Engineer: The target is a DUF768 domain-containing protein from Bradyrhizobium, or possibly one domain of it: MKLASDWERGLVIQFATWFIKQHDLKLEDQSTPALAAEFAAEMCEQVDCAINVEAPSREEVERWVREEISDLQMEEWDQLGRPL

The starting minibinder is: SMSREKIEMALEISRNMAAALPPSMSPETRRIVQESIDEIQRRLDAGLRDPDLFTEEAVAEALRDIASTQRAIEND

Predicted starting complex, target first:
Amino acid sequence: MKLASDWERGLVIQFATWFIKQHDLKLEDQSTPALAAEFAAEMCEQVDCAINVEAPSREEVERWVREEISDLQMEEWDQLGRPL
Amino acid sequence: SMSREKIEMALEISRNMAAALPPSMSPETRRIVQESIDEIQRRLDAGLRDPDLFTEEAVAEALRDIASTQRAIEND
């Protein structure tokens, strides 16, 4: 079943990962998820207002960003050949 | 400026979208999406070269078109 917010999650991830890269934030830094999520939420509010769509909540955006950061960290561990 | 930074972000996002098009995407949807990405990139590139061509409304329009394109990709 495809959720109505699947495209929005993709957009949130694009904004968050751009912000992390642009500011050279570290994935393991405890402040990184909140900062990236705040930026992504503000950008989504701007975009969704322009297309008359309700923006996701700040809590939902932060959850998606934290999940993505966790996935990226897991990929780094896997590429290094280390067990979890 | 904030507008230039948003133009550069939108260009990077549009390039990532083009690079991530799934191979299983239908040929018709792929054509439509690629044409939309090309148009978005042309407008954004013009804005970087000539700031008089880009207003806050033009930046918002480009971001809106990016969102619509992402939605089309996810719904294929």

What is the site like?

Analyst: It is largely helical, with the target's W7, L11, F15, W18, F39, M43, V47 and I51 offering nonpolar surface beside polar Q14 and Q46. The binder meets it with helices 1 and 3. No binder here has been made or tested; all structures and binding effects are computed.

Engineer: The binder's I13, in helix 1, packs against the target's Q14 and F15, and R64, in helix 3, against I51. What happens to binding with I13N and R64V?

Analyst: Predicted binding drops sharply, and no reliable pose emerges. Asparagine may suit F15 poorly and valine may fall short of I51, but the effects can't be separated.

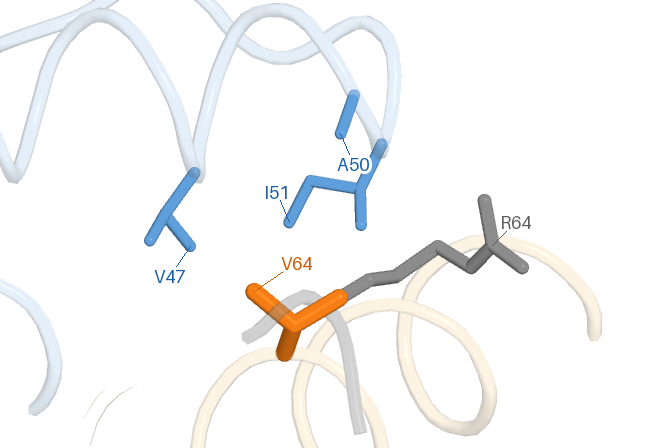
R64V near the target's V47, A50 and I51, with the old side chain gray, the new one orange and target residues blue. Here and below, any dashes link polar atoms that lie close in one sampled model; only those that persist from model to model count as bonds in the text.

Engineer: In helix 3, the binder's R71 rests on the target's W7. Could R71K give a tighter hold?

Analyst: No, the modelled hold stays similar. Lysine makes no lasting contact, so that packing seems dispensable. We keep R71.

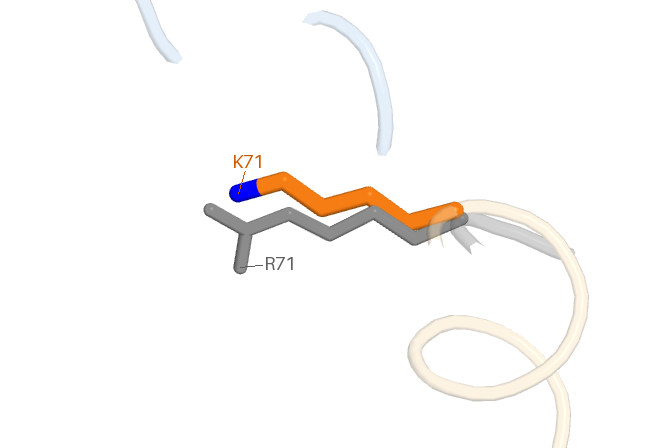
R71K, with the old binder laid onto the new pose and no target residue close enough to draw.

Engineer: Might R71E with N75W bind more poorly? R71 lies against W7, while the binder's N75, further along helix 3, has no regular partner.

Analyst: Yes, poorer binding is expected, with an uncertain pose. Either the reversed charge or the bulky tryptophan could be responsible.

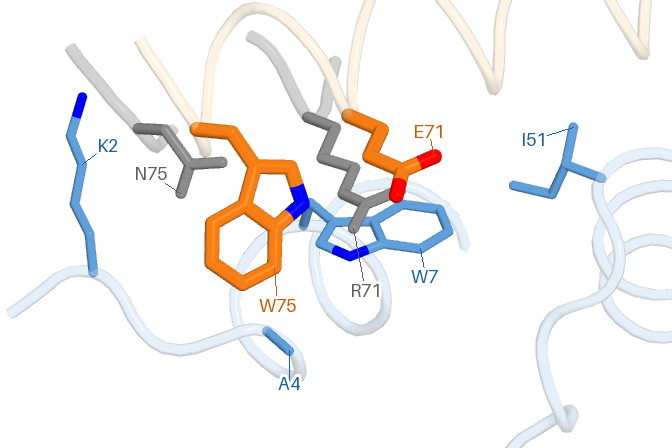
R71E and N75W near the target's K2, A4, W7 and I51.

Engineer: The binder's I66, in helix 3, grazes the target's L11. What does I66R do?

Analyst: Predicted binding decreases, and the binder can't be placed reliably. A long, charged side chain probably fits badly beside leucine.

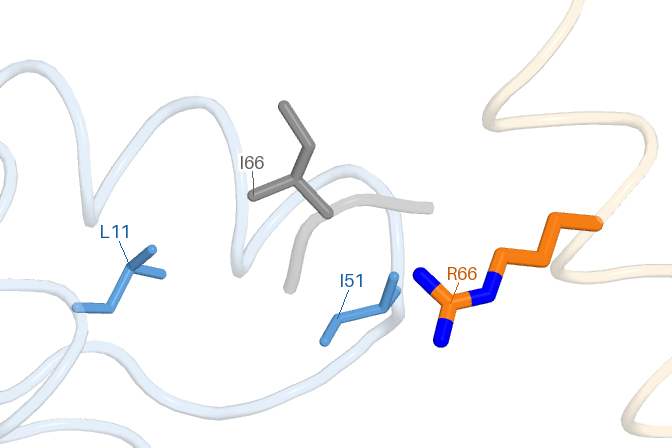
I66R near the target's L11 and I51, laid onto the earlier pose.

Engineer: In helix 1, the binder's M9 nestles among the target's F15, W18, F39 and M43. Could M9K tighten the hold?

Analyst: No, a much looser hold is predicted, without a dependable pose. Lysine is flexible like methionine, but burying its charge in this oily pocket is likely costly.

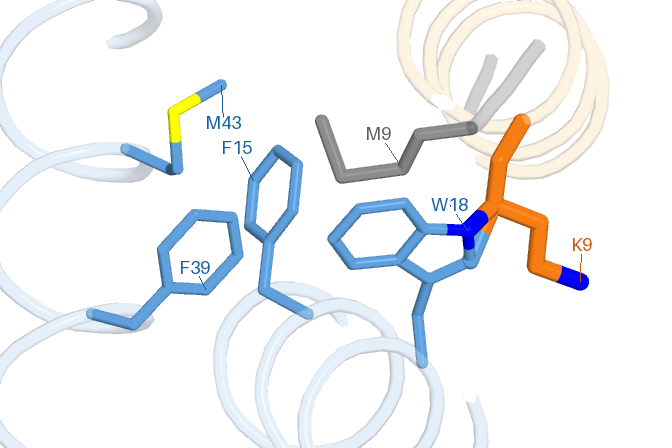
M9K near the target's F15, W18, F39 and M43.

Engineer: Might M9T with L63F bind more poorly? M9 fills that pocket, and the binder's L63, in helix 3, touches the target's V47.

Analyst: Yes, binding should be poorer, and the pose is unresolved. Short, polar threonine may underfill the pocket, though this step isolates neither replacement.

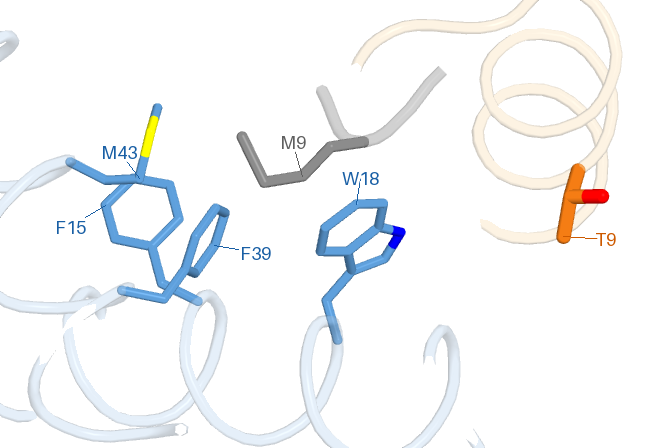
M9T near the target's F15, W18, F39 and M43, laid onto the earlier pose.

Engineer: The binder's S3, in helix 1, and S36, in helix 2, make no steady target contact. What happens with S3V and S36R?

Analyst: Predicted binding increases, and both carry forward in the best design so far. Neither new residue engages the target, while the binder's K6 and E12 stop packing on M43 and W18, respectively. The contacts don't explain the gain.

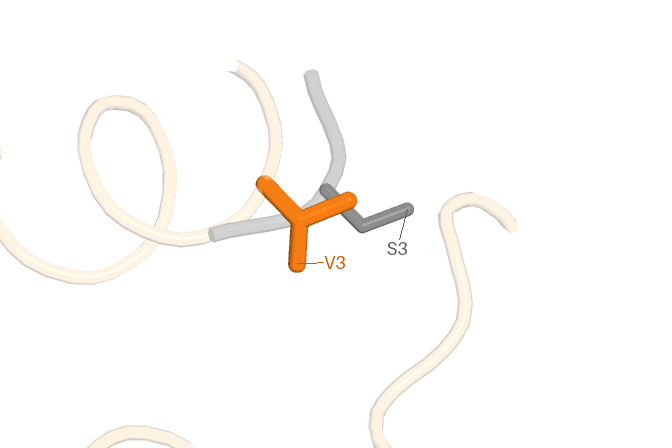
S3V, with no target residue close enough to draw.

Engineer: The binder's I13 now touches L11 as well as Q14 and F15. Could I13H give a tighter hold?

Analyst: No, the computed hold is far looser, with no trustworthy pose. A polar ring probably matches this patch less well than isoleucine's compact hydrocarbon.

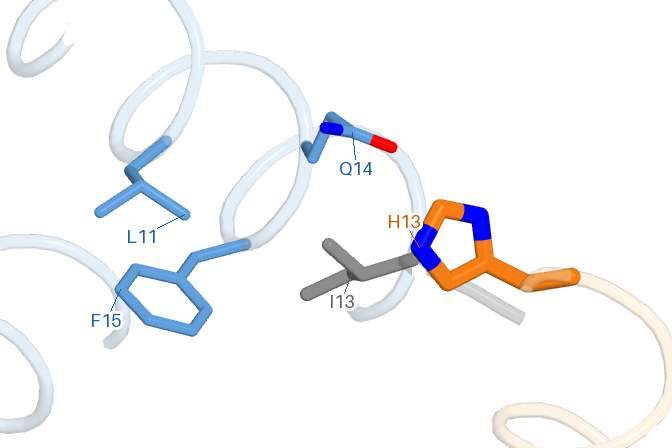
I13H near the target's L11, Q14 and F15, laid onto the earlier pose.

Engineer: In helix 3, the binder's E74 packs against the target's W7 and similarly charged D6, and hydrogen-bonds to W7's backbone. Might E74D bind more poorly?

Analyst: No, binding should be similar. The shorter aspartate only brushes W7, and K6 regains M43. Lost contacts may be offset by less repulsion from D6. We keep E74.

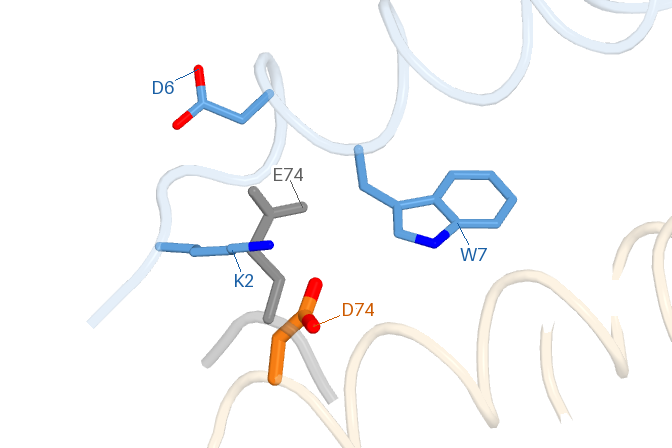
E74D near the target's K2, D6 and W7.

Engineer: What happens if M9Q, in the pocket around F15 and W18, is combined with R71E, beside W7?

Analyst: Predicted binding falls steeply, leaving the pose in doubt. An amide in the pocket is a plausible cause, but R71E may contribute.

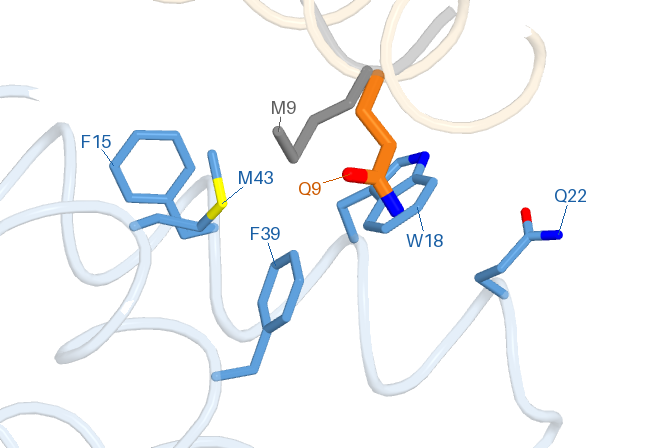
M9Q near the target's F15, W18, Q22, F39 and M43, laid onto the earlier pose.

Engineer: Could I13H with R71F tighten the hold? The old residues meet the L11, Q14 and F15 patch and W7, respectively.

Analyst: No, a far looser hold is expected, with no settled pose. I13H alone does similar damage, so this says little about R71F beyond its offering no rescue.

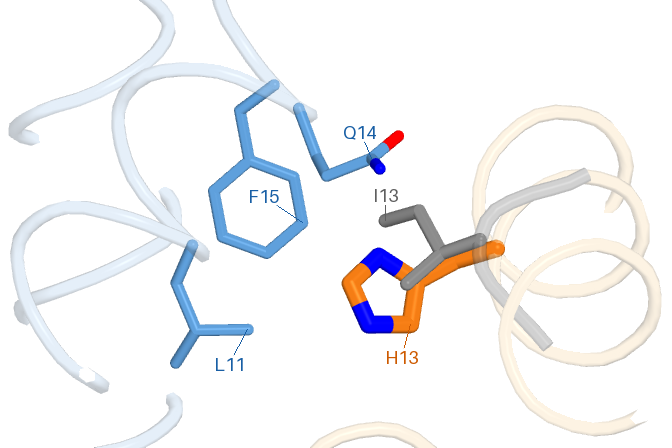
I13H near the target's L11, Q14 and F15.

Engineer: The binder's K6, in helix 1, currently lacks a steady partner, and A67, in helix 3, sits against the target's W7. Might K6N with A67N bind more poorly?

Analyst: Yes, poorer binding is predicted, and the placement is unclear. Asparagine could crowd W7 or weaken either helix; neither replacement is isolated.

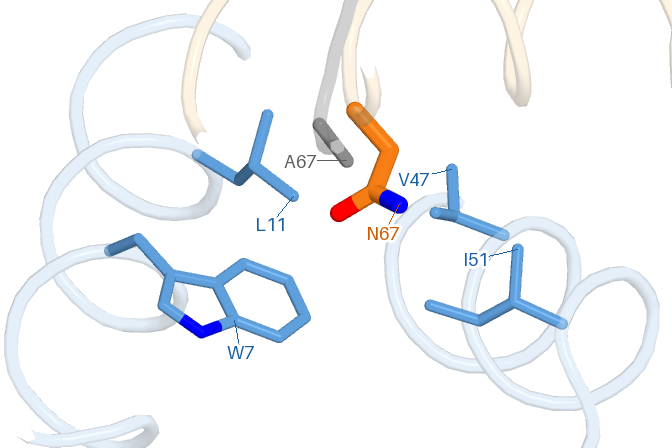
A67N near the target's W7, L11, V47 and I51.

Engineer: What does K6L alone do at that unengaged position?

Analyst: Predicted binding stays put. Leucine finds no partner either, which may be why. Elsewhere L63 gains the target's Q46, while A67's packing and E74's hydrogen bond with W7 disappear. We keep K6.

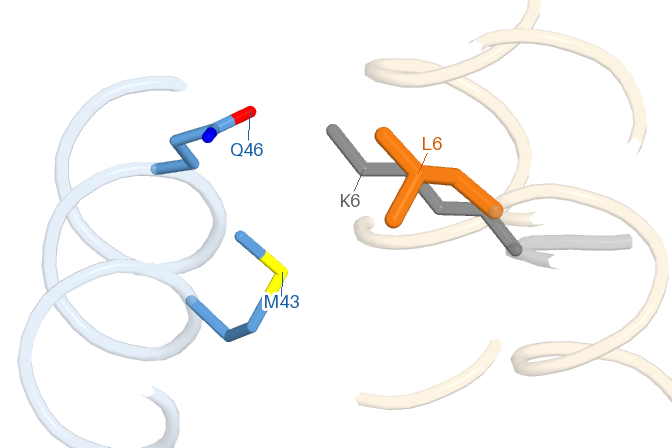
K6L near the target's M43 and Q46.

Engineer: The binder's M17, in helix 1, has no consistent target contact. Could M17Q give a tighter hold?

Analyst: Yes, a much tighter hold is predicted, making this the best design so far. Glutamine only skims the target's L11 and Q14, but E12 now packs against and hydrogen-bonds to W18, and K6 returns to M43. The binder's N16 loses its hydrogen bond to Q14, and A67's packing and E74's hydrogen bond with W7 go too. A polar residue at this edge may let helix 1 settle better.

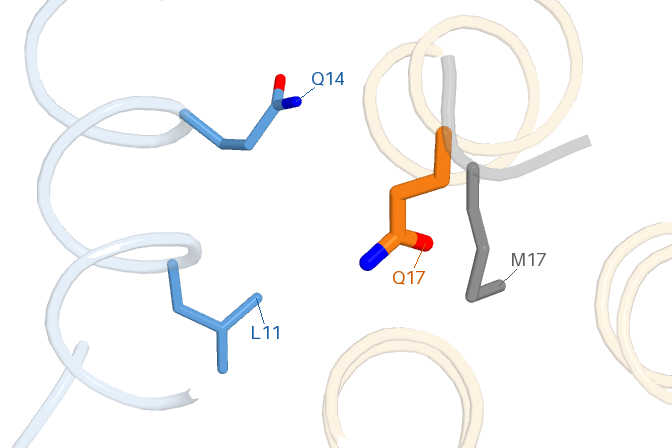
M17Q near the target's L11 and Q14.

Engineer: Might I13F with L63I bind more poorly? Here I13 contacts Q14 and F15, and L63 contacts F15, M43, Q46 and V47.

Analyst: Yes, far poorer binding is expected. The pose shifts: F13 adds L11, I63 loses F15, and the binder's R64 and I66 let go of A50, I51 and L11. New polar links, from the binder's E5 and K6 to the target's H23 and E42, don't compensate. The altered shapes may dislodge helix 3, though neither replacement can be singled out.

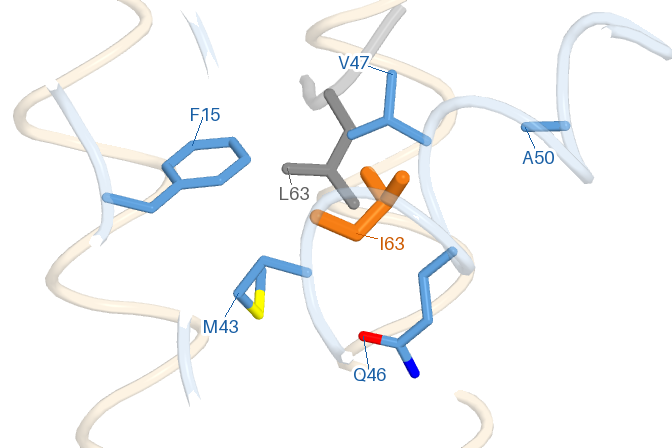
L63I near the target's F15, M43, Q46, V47 and A50.

Engineer: The binder's Q17 lightly touches L11 and Q14. What happens with Q17L?

Analyst: Predicted binding decreases greatly. Leucine makes no stable contact, E12 loses W18 and L63 loses Q46, although some earlier contacts return, including N16's bond to Q14. Since methionine also trails glutamine, polarity probably matters here. Q17 stays.

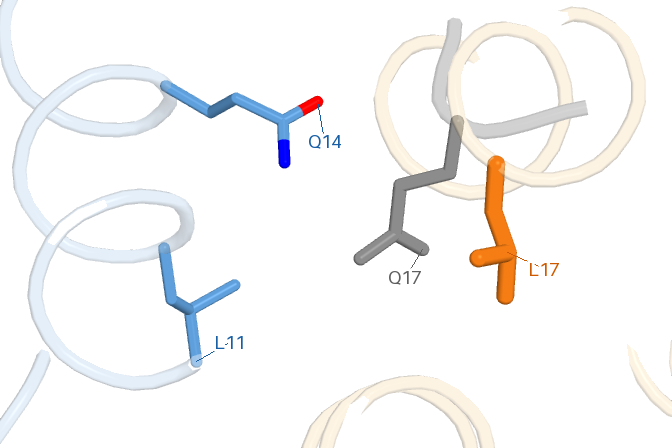
Q17L near the target's L11 and Q14.

Engineer: The binder's L63 lies against F15, M43, Q46 and V47. Could L63F alone tighten the hold?

Analyst: Yes, the modelled hold is tighter, and we keep it. Phenylalanine touches only Q46 and V47, while I13 gains W18 and Q17 packs against Q14. E5 leaves W18, K6 leaves M43, and E12 loses its salt bridge to the target's K21. The ring may reseat the helices, but the contacts give no clear explanation. This also points to M9T as the likelier problem in the earlier pairing.

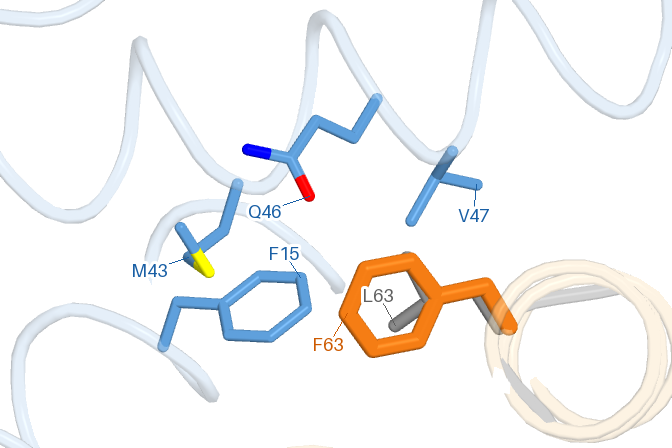
L63F near the target's F15, M43, Q46 and V47.

Engineer: Which design is best overall?

Analyst: The one with S3V, S36R, M17Q and L63F, predicted to bind far better than the start through a confidently modelled interface: SMVREKIEMALEISRNQAAALPPSMSPETRRIVQERIDEIQRRLDAGLRDPDLFTEEAVAEAFRDIASTQRAIEND

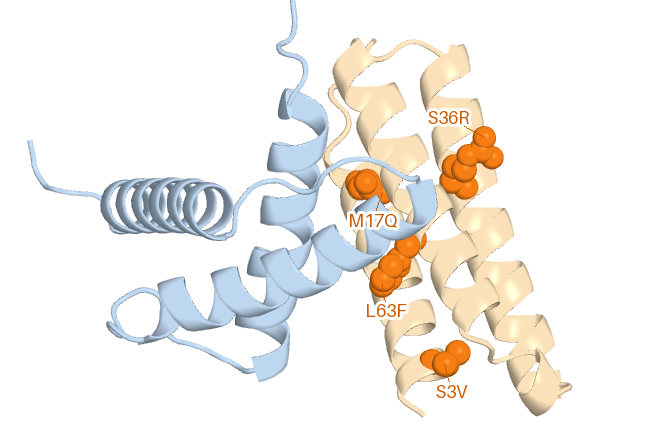
The final complex, with the target pale blue, the binder pale orange and side chains that differ from the start as orange spheres.

Engineer: So what does this target want from a binder?

Analyst: The predictions favor a nonpolar center: the binder's M9 in the pocket of F15, W18, F39 and M43, I13 against Q14, F15 and W18, I66 against L11 and F15, and aromatic F63 over Q46 and V47. Around it they favor polar Q17 beside Q14, with E12 hydrogen-bonding to W18 and R64 to A50's backbone. The binder's Q70, R71 and E74 cover W7, and positions 6, 71 and 74 each tolerate a replacement. V3 and R36 help as a pair, for unclear reasons. The predictions argue against charged or polar residues at 9 and 13, arginine at 66, and oily side chains at 17.